Scientist: The site has a tyrosine on a strand, beside a stretch of largely nonpolar side chains. What protein is this?

Colleague: An adenylate cyclase from Hyphomicrobiales, possibly just one domain. All structures and binding effects here are computational predictions, not measurements.

Scientist: The target sequence is: MPFEIERKFLVAGDGWRVDADSGSIIRQAYLANTGKMSLRIRTRDSRATLTMKSAGMGISRLEFEYDIPLDHATALMELREGSIIEKRRHLLPWYGLTWEIDVFQGENDGLVVAEIELPHEDHGFPLPSWIGAEISGDPRYSNASLCKRPFSRWGEAPAGERVADPEM

The starting 74-residue minibinder is: SERRRRILRRLARDVLGDDGDEVLDRAERLPDMSPEERLEFFVEVSSRRPRPGRSPPEPLILGAVLEVVFLAEQ

Predicted structure:
């Protein structure tokens, strides 16, 4: 249904690993990524999808997501604009919610981000000791931005550091 | 580029069989087409029957990919 409310944080320790699952590998890339139009390829757990969003292109203004053959996804990623996002996503149950902890690889190696989806904006939950700075409002950490300027090009910013800033 | 053409030709052939070559040749002209001609191209490709064993939305997906790839380099 229609809307996700989520908060996003840097991860400042390894404490989450004890209770998290083993994770699944996500690879994704964009064939187009203009803010008004995007065409994304994603693979996860042997499935591949293509997601289209458009506002004013030559196709209708629609949002579509299709399963596509994995070999087509692999080939289309060769035509990508920007870098491939590679990450392992771990799930961790937490007070009736679920953390999604993404351990990035490849050109974003060293970046670890935790996201938690909330049923409403004022839903309270305890913050774990391994949580670092909140980055919900920092667009540099979005998948779309990381494809254009991967973490490896931000300079030396240690993963999970509480005051972590891309300029470290 | 020749690498882009090779990849797209393989995809087009996987979806449409021998018709894929003709569709790709027409798609290379998308930058020269009017908005109306681009829409007609998309509608025509989307309505083609996929090769046996392929899923029904694959021609629509192919048409969208071709539009994006050839027009995004403008």
């Amino acid at each position: 249904m229609p809307f996700e409310i989520e908060r996003k944080f840097l991860v400042a320790g390894d404490g989450w690993r004890v209770d998290a699952d083993s994770g699944s590998i996500i690879r994704q890339a964009y064939l187009a990524n203009t803010g008004k139009m995007s065409l994304r390829i994603r693979t996860r757990d042997s499935r591949a999808t293509l997601t289209m969003k458009s506002a004013g292109m030559g196709i209708s203004r629609l949002e579509f997501e299709y399963d596509i053959p994995l070999d087509h996804a692999t080939a289309l990623m060769e035509l990508r604009e920007g870098s491939i996002i590679e990450k392992r996503r771990h799930l961790l149950p937490w007070y009736g919610l679920t953390w999604e902890i993404d351990v990035f690889q490849g050109e974003n190696d060293g970046l670890v981000v935790a996201e938690i989806e909330l049923p409403h904006e004022d839903h309270g939950f305890p913050l774990p000791s391994w949580i670092g700075a909140e980055i919900s409002g920092d667009p540099r950490y979005s998948n779309a931005s990381l494809c254009k300027r991967p973490f490896s090009r931000w300079g030396e910013a240690p993963a999970g550091e509480r005051v972590a800033d891309p300029e470290m | 580029s020749e690498r882009r053409r090779r990849i797209l030709r393989r995809l087009a052939r996987d979806v449409l069989g021998d018709d894929g070559d003709e569709v790709l040749d027409r798609a290379e002209r998308l930058p020269d087409m009017s908005p109306e001609e681009r829409l007609e191209f998309f509608v025509e490709v989307s309505s083609r029957r996929p090769r046996p064993g392929r899923s029904p939305p694959e021609p629509l997906i192919l048409g969208a990919v071709l539009e994006v790839v050839f027009l995004a380099e403008q």

How do they meet?

Colleague: Binder helix 1 lies along the target helix spanning Asp71 to Leu79. Binder helix 4 covers that tyrosine, Tyr66, and the target's Leu31 and Leu39.

Scientist: In binder helix 4, Ile61 rests against target Tyr66 and Ile68. What does Ile61Val do?

Colleague: It is favored by the calculation and becomes the working design. Valine keeps the same partners, so the contacts don't explain the gain; the smaller side chain may simply fit more easily.

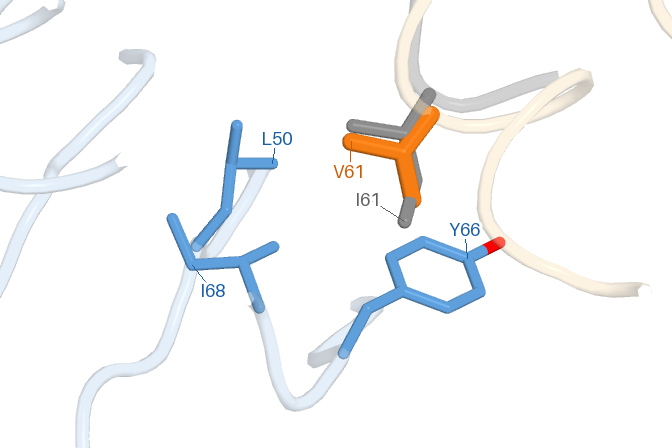
Ile61Val near Leu50, Tyr66 and Ile68, with the old side chain gray, the new one orange and target residues blue. Dashes in these pictures mark polar contacts in a single prediction; only those that persist from model to model count as bonds in the text.

Scientist: Glu67Tyr+Glu73Asn replaces binder glutamates in helix 4 and the following loop, neither in steady contact with the target. The result?

Colleague: It comes out far behind in the prediction, with no reliable binding arrangement. The old contacts offer no explanation.

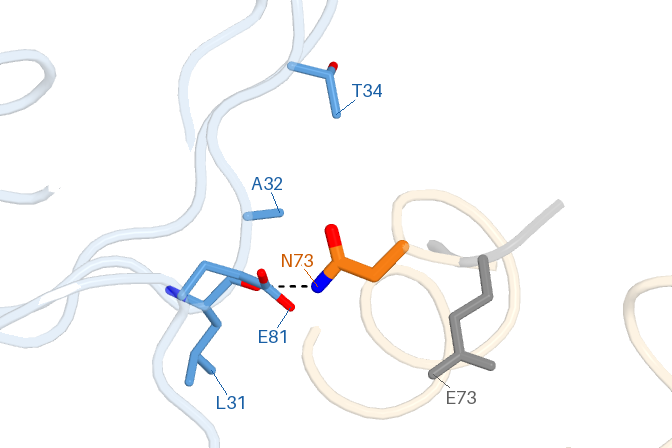
Glu73Asn near target Leu31, Ala32, Thr34 and Glu81.

Scientist: And Ile7Val+Leu60Met? Binder Ile7 meets target Ala75, Glu78 and Leu79, while binder Leu60 meets Tyr66.

Colleague: The calculation disfavors it. Both keep their partners and Val7 adds target Leu76, but the binder shifts. Its Arg6 and Arg10 gain salt bridges and Pro57 reaches target Pro69, while its Glu58 leaves Pro69 and Val65 leaves Leu76. The new pairings apparently don't compensate for the altered packing.

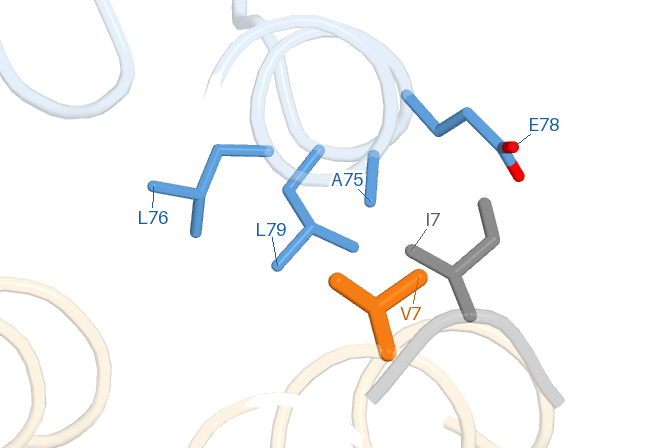
Ile7Val near target Ala75, Leu76, Glu78 and Leu79.

Scientist: Arg54Ala+Leu60Gln changes that same leucine, plus a binder loop arginine grazing target Pro69 and His72. How does it fare?

Colleague: It is strongly disfavored, and the prediction cannot place the binder confidently. A polar amide may cover Tyr66 poorly, though losing the arginine could also matter.

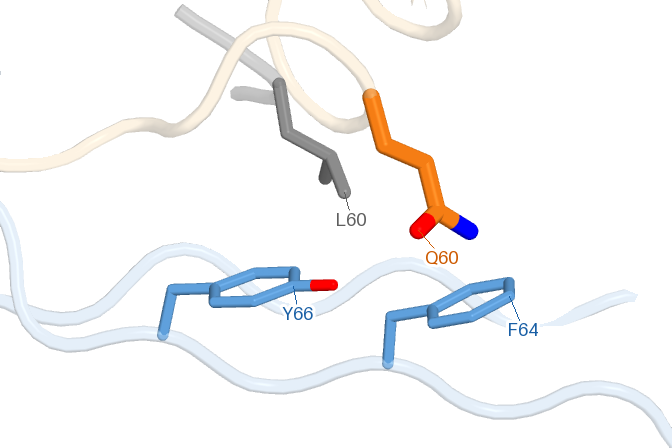
Leu60Gln near target Phe64 and Tyr66.

Scientist: What about Leu8Val, where binder helix 1 leans on target Leu79?

Colleague: That substitution alone falls far behind, leaving no dependable pose. Valine is shorter and less suited to helices, so it may miss Leu79 or unsettle helix 1.

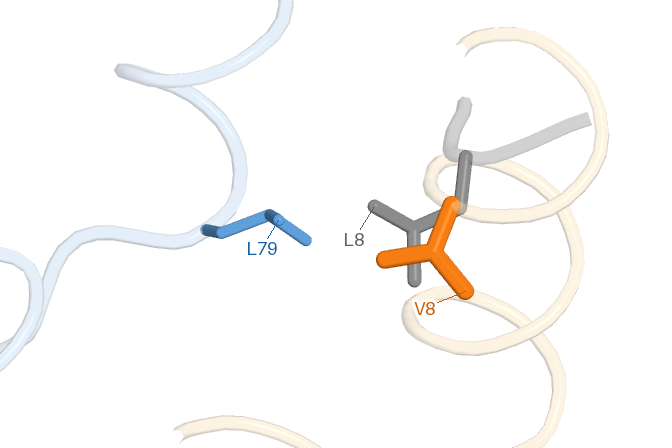
Leu8Val near target Leu79.

Scientist: In the working design, binder Val68 sits against target Leu39. What happens with Val68Ala?

Colleague: It comes out behind. Alanine only brushes target Ala32, Met37 and Leu39, probably leaving that nonpolar patch less well covered.

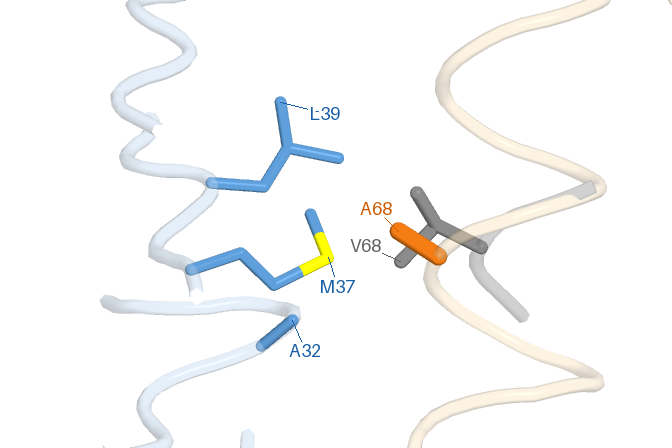
Val68Ala near target Ala32, Met37 and Leu39.

Scientist: Binder Asp14 hydrogen-bonds to target His72 but lies near the like-charged Asp71. Binder Val61 touches target Tyr66 and Ile68. What of Asp14Asn+Val61Tyr?

Colleague: The calculation heavily disfavors it and finds no convincing pose. Tyrosine may crowd a spot where valine beats isoleucine, or the bond to His72 may benefit from aspartate's charge.

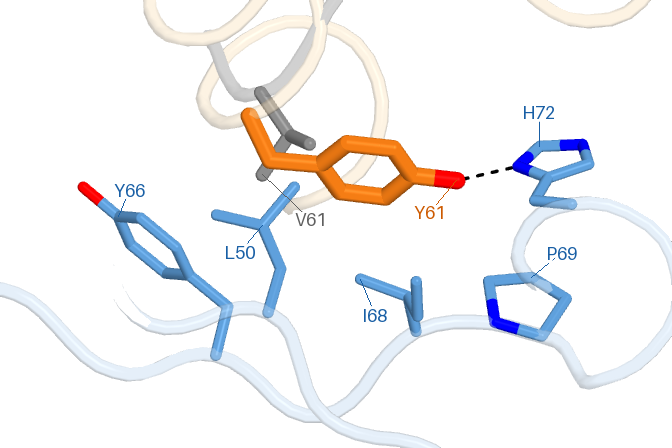
Val61Tyr near target Leu50, Tyr66, Ile68, Pro69 and His72.

Scientist: Ile7Pro+Val15Phe alters helix 1, where Ile7 contacts target Ala75, Glu78 and Leu79, and Val15 skims target His72. Where does it land?

Colleague: Far behind, without a trustworthy placement. Proline interrupts helical hydrogen bonding, making it a likely cause, but the bulky phenylalanine could contribute.

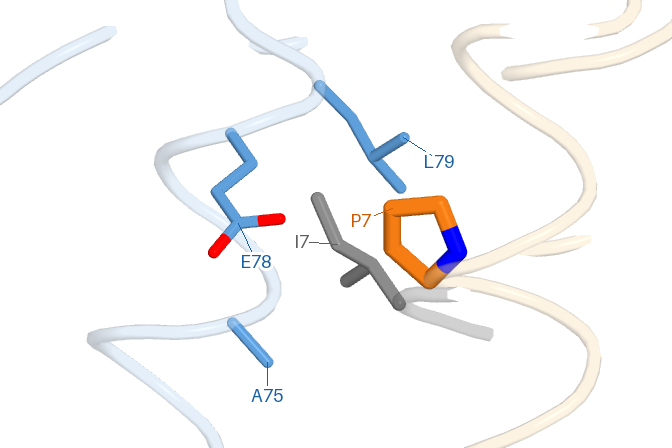
Ile7Pro near target Ala75, Glu78 and Leu79.

Scientist: Consider Pro57Ser+Val68Ala in binder helix 4. Pro57 has no lasting target contact in the working design, and Val68 touches Leu39.

Colleague: This variant comes out ahead, and both substitutions carry forward. Ser57 settles against target Tyr66, while Ala68 grazes Ala32 and Leu39. Since Val68Ala alone is disfavored, the gain probably comes from serine, perhaps through that contact or a less constrained backbone.

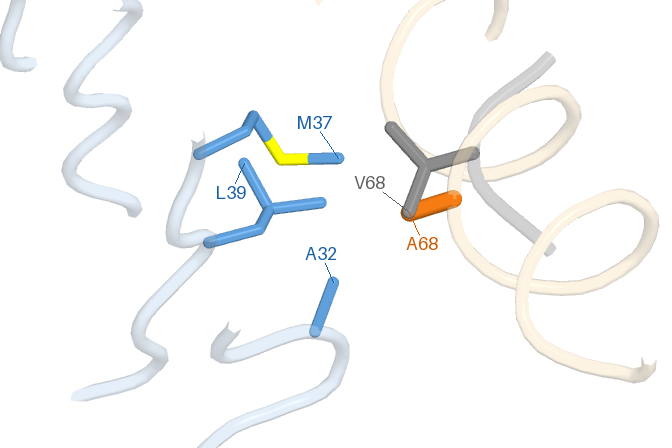
Val68Ala near target Ala32, Met37 and Leu39.

Scientist: Then Leu11Ala+Ala68Leu? Binder Leu11 lies against target His72 and Leu76, and Ala68 has only those light contacts.

Colleague: It is strongly disfavored, and the pose becomes uncertain. Alanine could leave a gap between the helices, or leucine could overfill position 68; this pair cannot distinguish them.

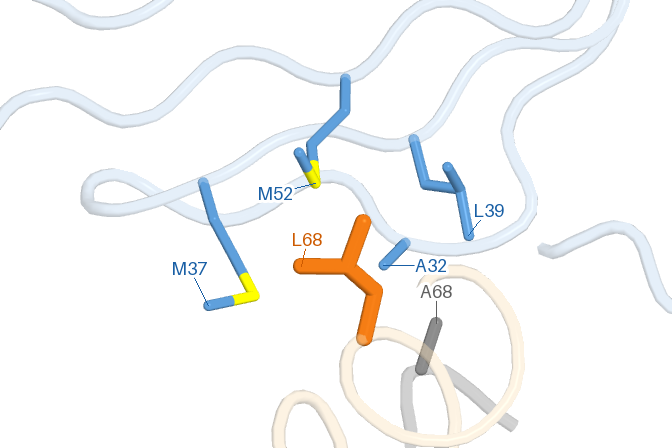
Ala68Leu near target Ala32, Met37, Leu39 and Met52.

Scientist: Arg38Gln+Leu60Ile involves a binder helix 3 arginine with no regular target partner, and the leucine on Tyr66. Any difference?

Colleague: The prediction is about level, so the working design stays. Gln38 also lacks steady contact, and Ile60 still meets Tyr66, suggesting that either branched hydrocarbon serves there.

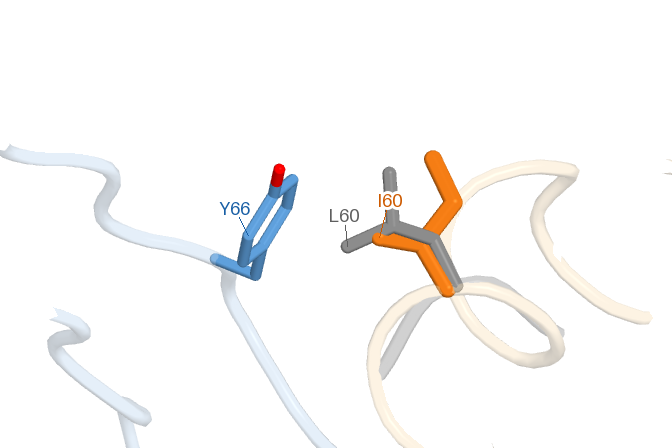
Leu60Ile near target Tyr66.

Scientist: How about Ala64Leu+Glu73Asn? Binder Ala64 just reaches target Leu39 and Met52 from helix 4, and Glu73 holds no steady contact.

Colleague: The calculation favors it, making it the working design. Leu64 nestles against Leu39, while Asn73 hydrogen-bonds to the backbone of target Leu31 and touches target Glu81. Fuller nonpolar packing could help, as could removing a negative charge near Glu81, but neither substitution is isolated.

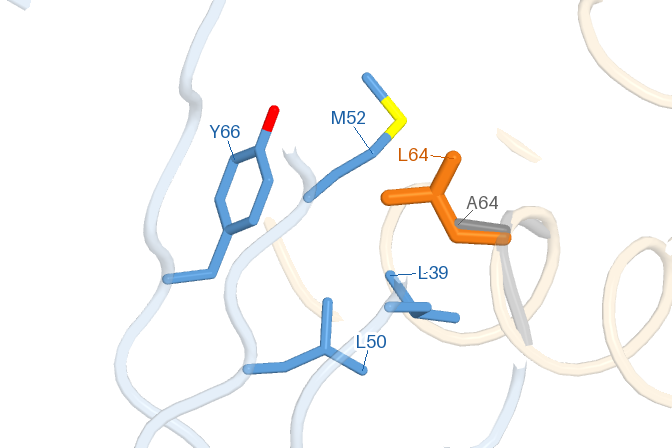
Ala64Leu near target Leu39, Leu50, Met52 and Tyr66.

Scientist: Binder Ser57 now touches target Tyr66 only lightly. What does Ser57Glu bring?

Colleague: Essentially a tie, and serine stays. Glutamate lies more fully against the ring without predicted benefit, so the earlier gain may owe more to removing proline than to this contact.

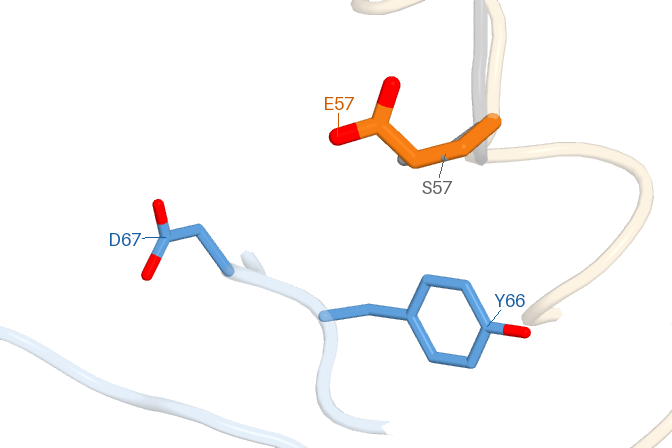
Ser57Glu near target Tyr66 and Asp67.

Scientist: Take Asp14Asn+Val65Phe. Binder Asp14 touches and hydrogen-bonds to His72 near Asp71, and binder Val65 contacts target Leu31 and Leu76.

Colleague: It trails far behind, with no credible pose. Phenylalanine may be too large between those leucines. Asp14Asn appears in both this and the Val61Tyr variant, but always with a new aromatic ring, so its own effect is unresolved.

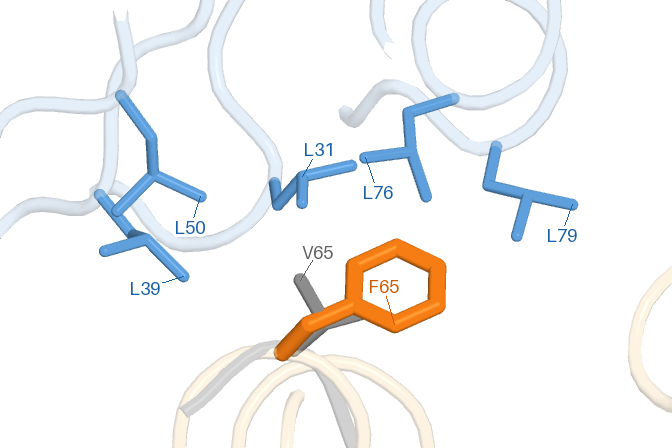
Val65Phe, laid onto the earlier design's pose, near target Leu31, Leu39, Leu50, Leu76 and Leu79.

Scientist: Early in binder helix 1, Arg3 forms a salt bridge with target Glu78, and Arg4 rests on Leu79. What about Arg3Val+Arg4Glu?

Colleague: It is disfavored by the calculation. Val3 loses the bridge, although Glu4 still meets Leu79. Together they make this end more negative, which probably suits the neighborhood of Glu78 less well.

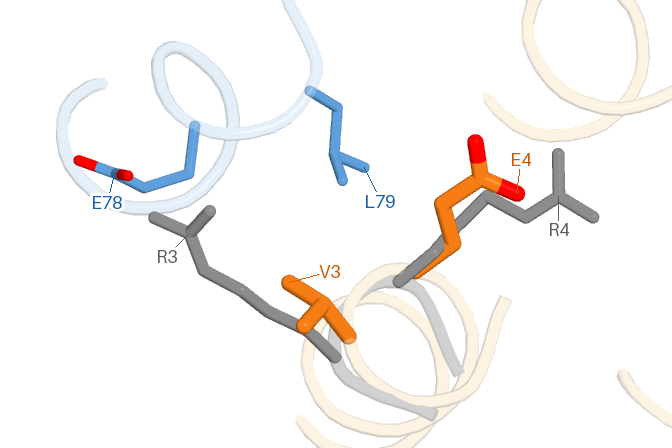
Arg3Val+Arg4Glu near target Glu78 and Leu79.

Scientist: And Glu67Tyr by itself, at a binder position without steady target contact?

Colleague: It comes out about even and isn't kept. Tyrosine reaches target Met37 to no evident advantage. It now coexists with Asn73, so that pair's earlier poor showing seems to depend on the surrounding sequence.

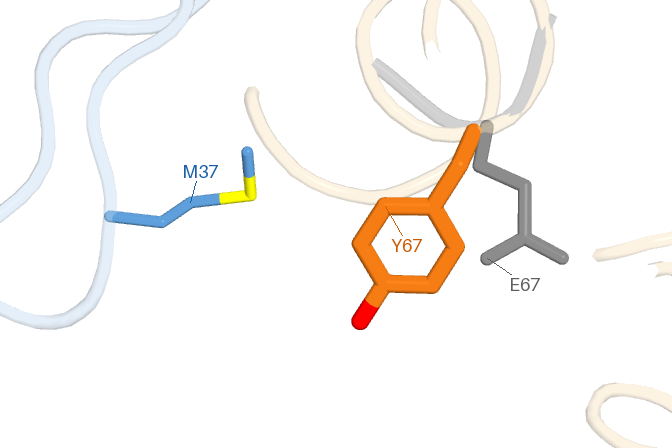
Glu67Tyr near target Met37.

Scientist: Which design is best overall?

Colleague: The one carrying Pro57Ser+Ile61Val+Ala64Leu+Val68Ala+Glu73Asn. It comes out far ahead of the start, with a confidently predicted interface.

Its sequence is: SERRRRILRRLARDVLGDDGDEVLDRAERLPDMSPEERLEFFVEVSSRRPRPGRSPSEPLVLGLVLEAVFLANQ

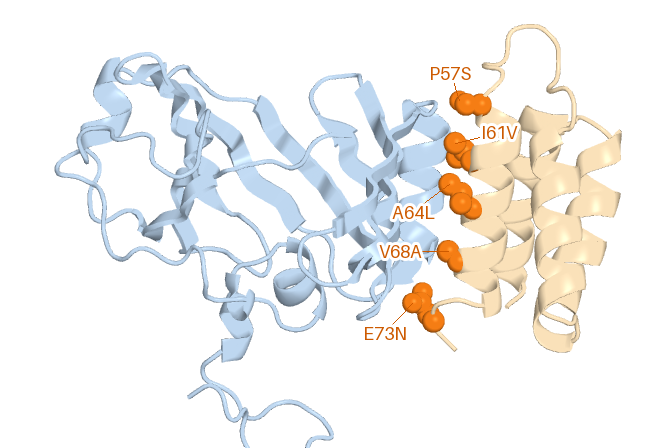
The final complex, with the target pale blue, the binder pale orange and side chains that differ from the start as orange spheres.

Scientist: So what does this target want from a binder?

Colleague: The predictions favor two helices with closely fitted nonpolar side chains. On binder helix 1, that means Ile7, Leu11 and especially Leu8 against the target's His72, Ala75, Leu76 and Leu79. Around them, binder Arg3 and Arg10 pair with target Glu78 and Asp71, and binder Asp14 bonds to His72.

On binder helix 4, they favor leucine or isoleucine at 60 and valine at 61 by target Tyr66, with Leu64 on Leu39 and Val65 against Leu31 and Leu76. Serine or glutamate serves at binder 57, and a neutral amide at 73 can bond to the target backbone.

They argue against shortening Leu8, or trimming Val68 on its own. With less certainty, because the substitutions come in pairs, avoid proline within helix 1, aromatic rings at 61 or 65, a polar residue at 60, and losing the positive charge facing target Glu78.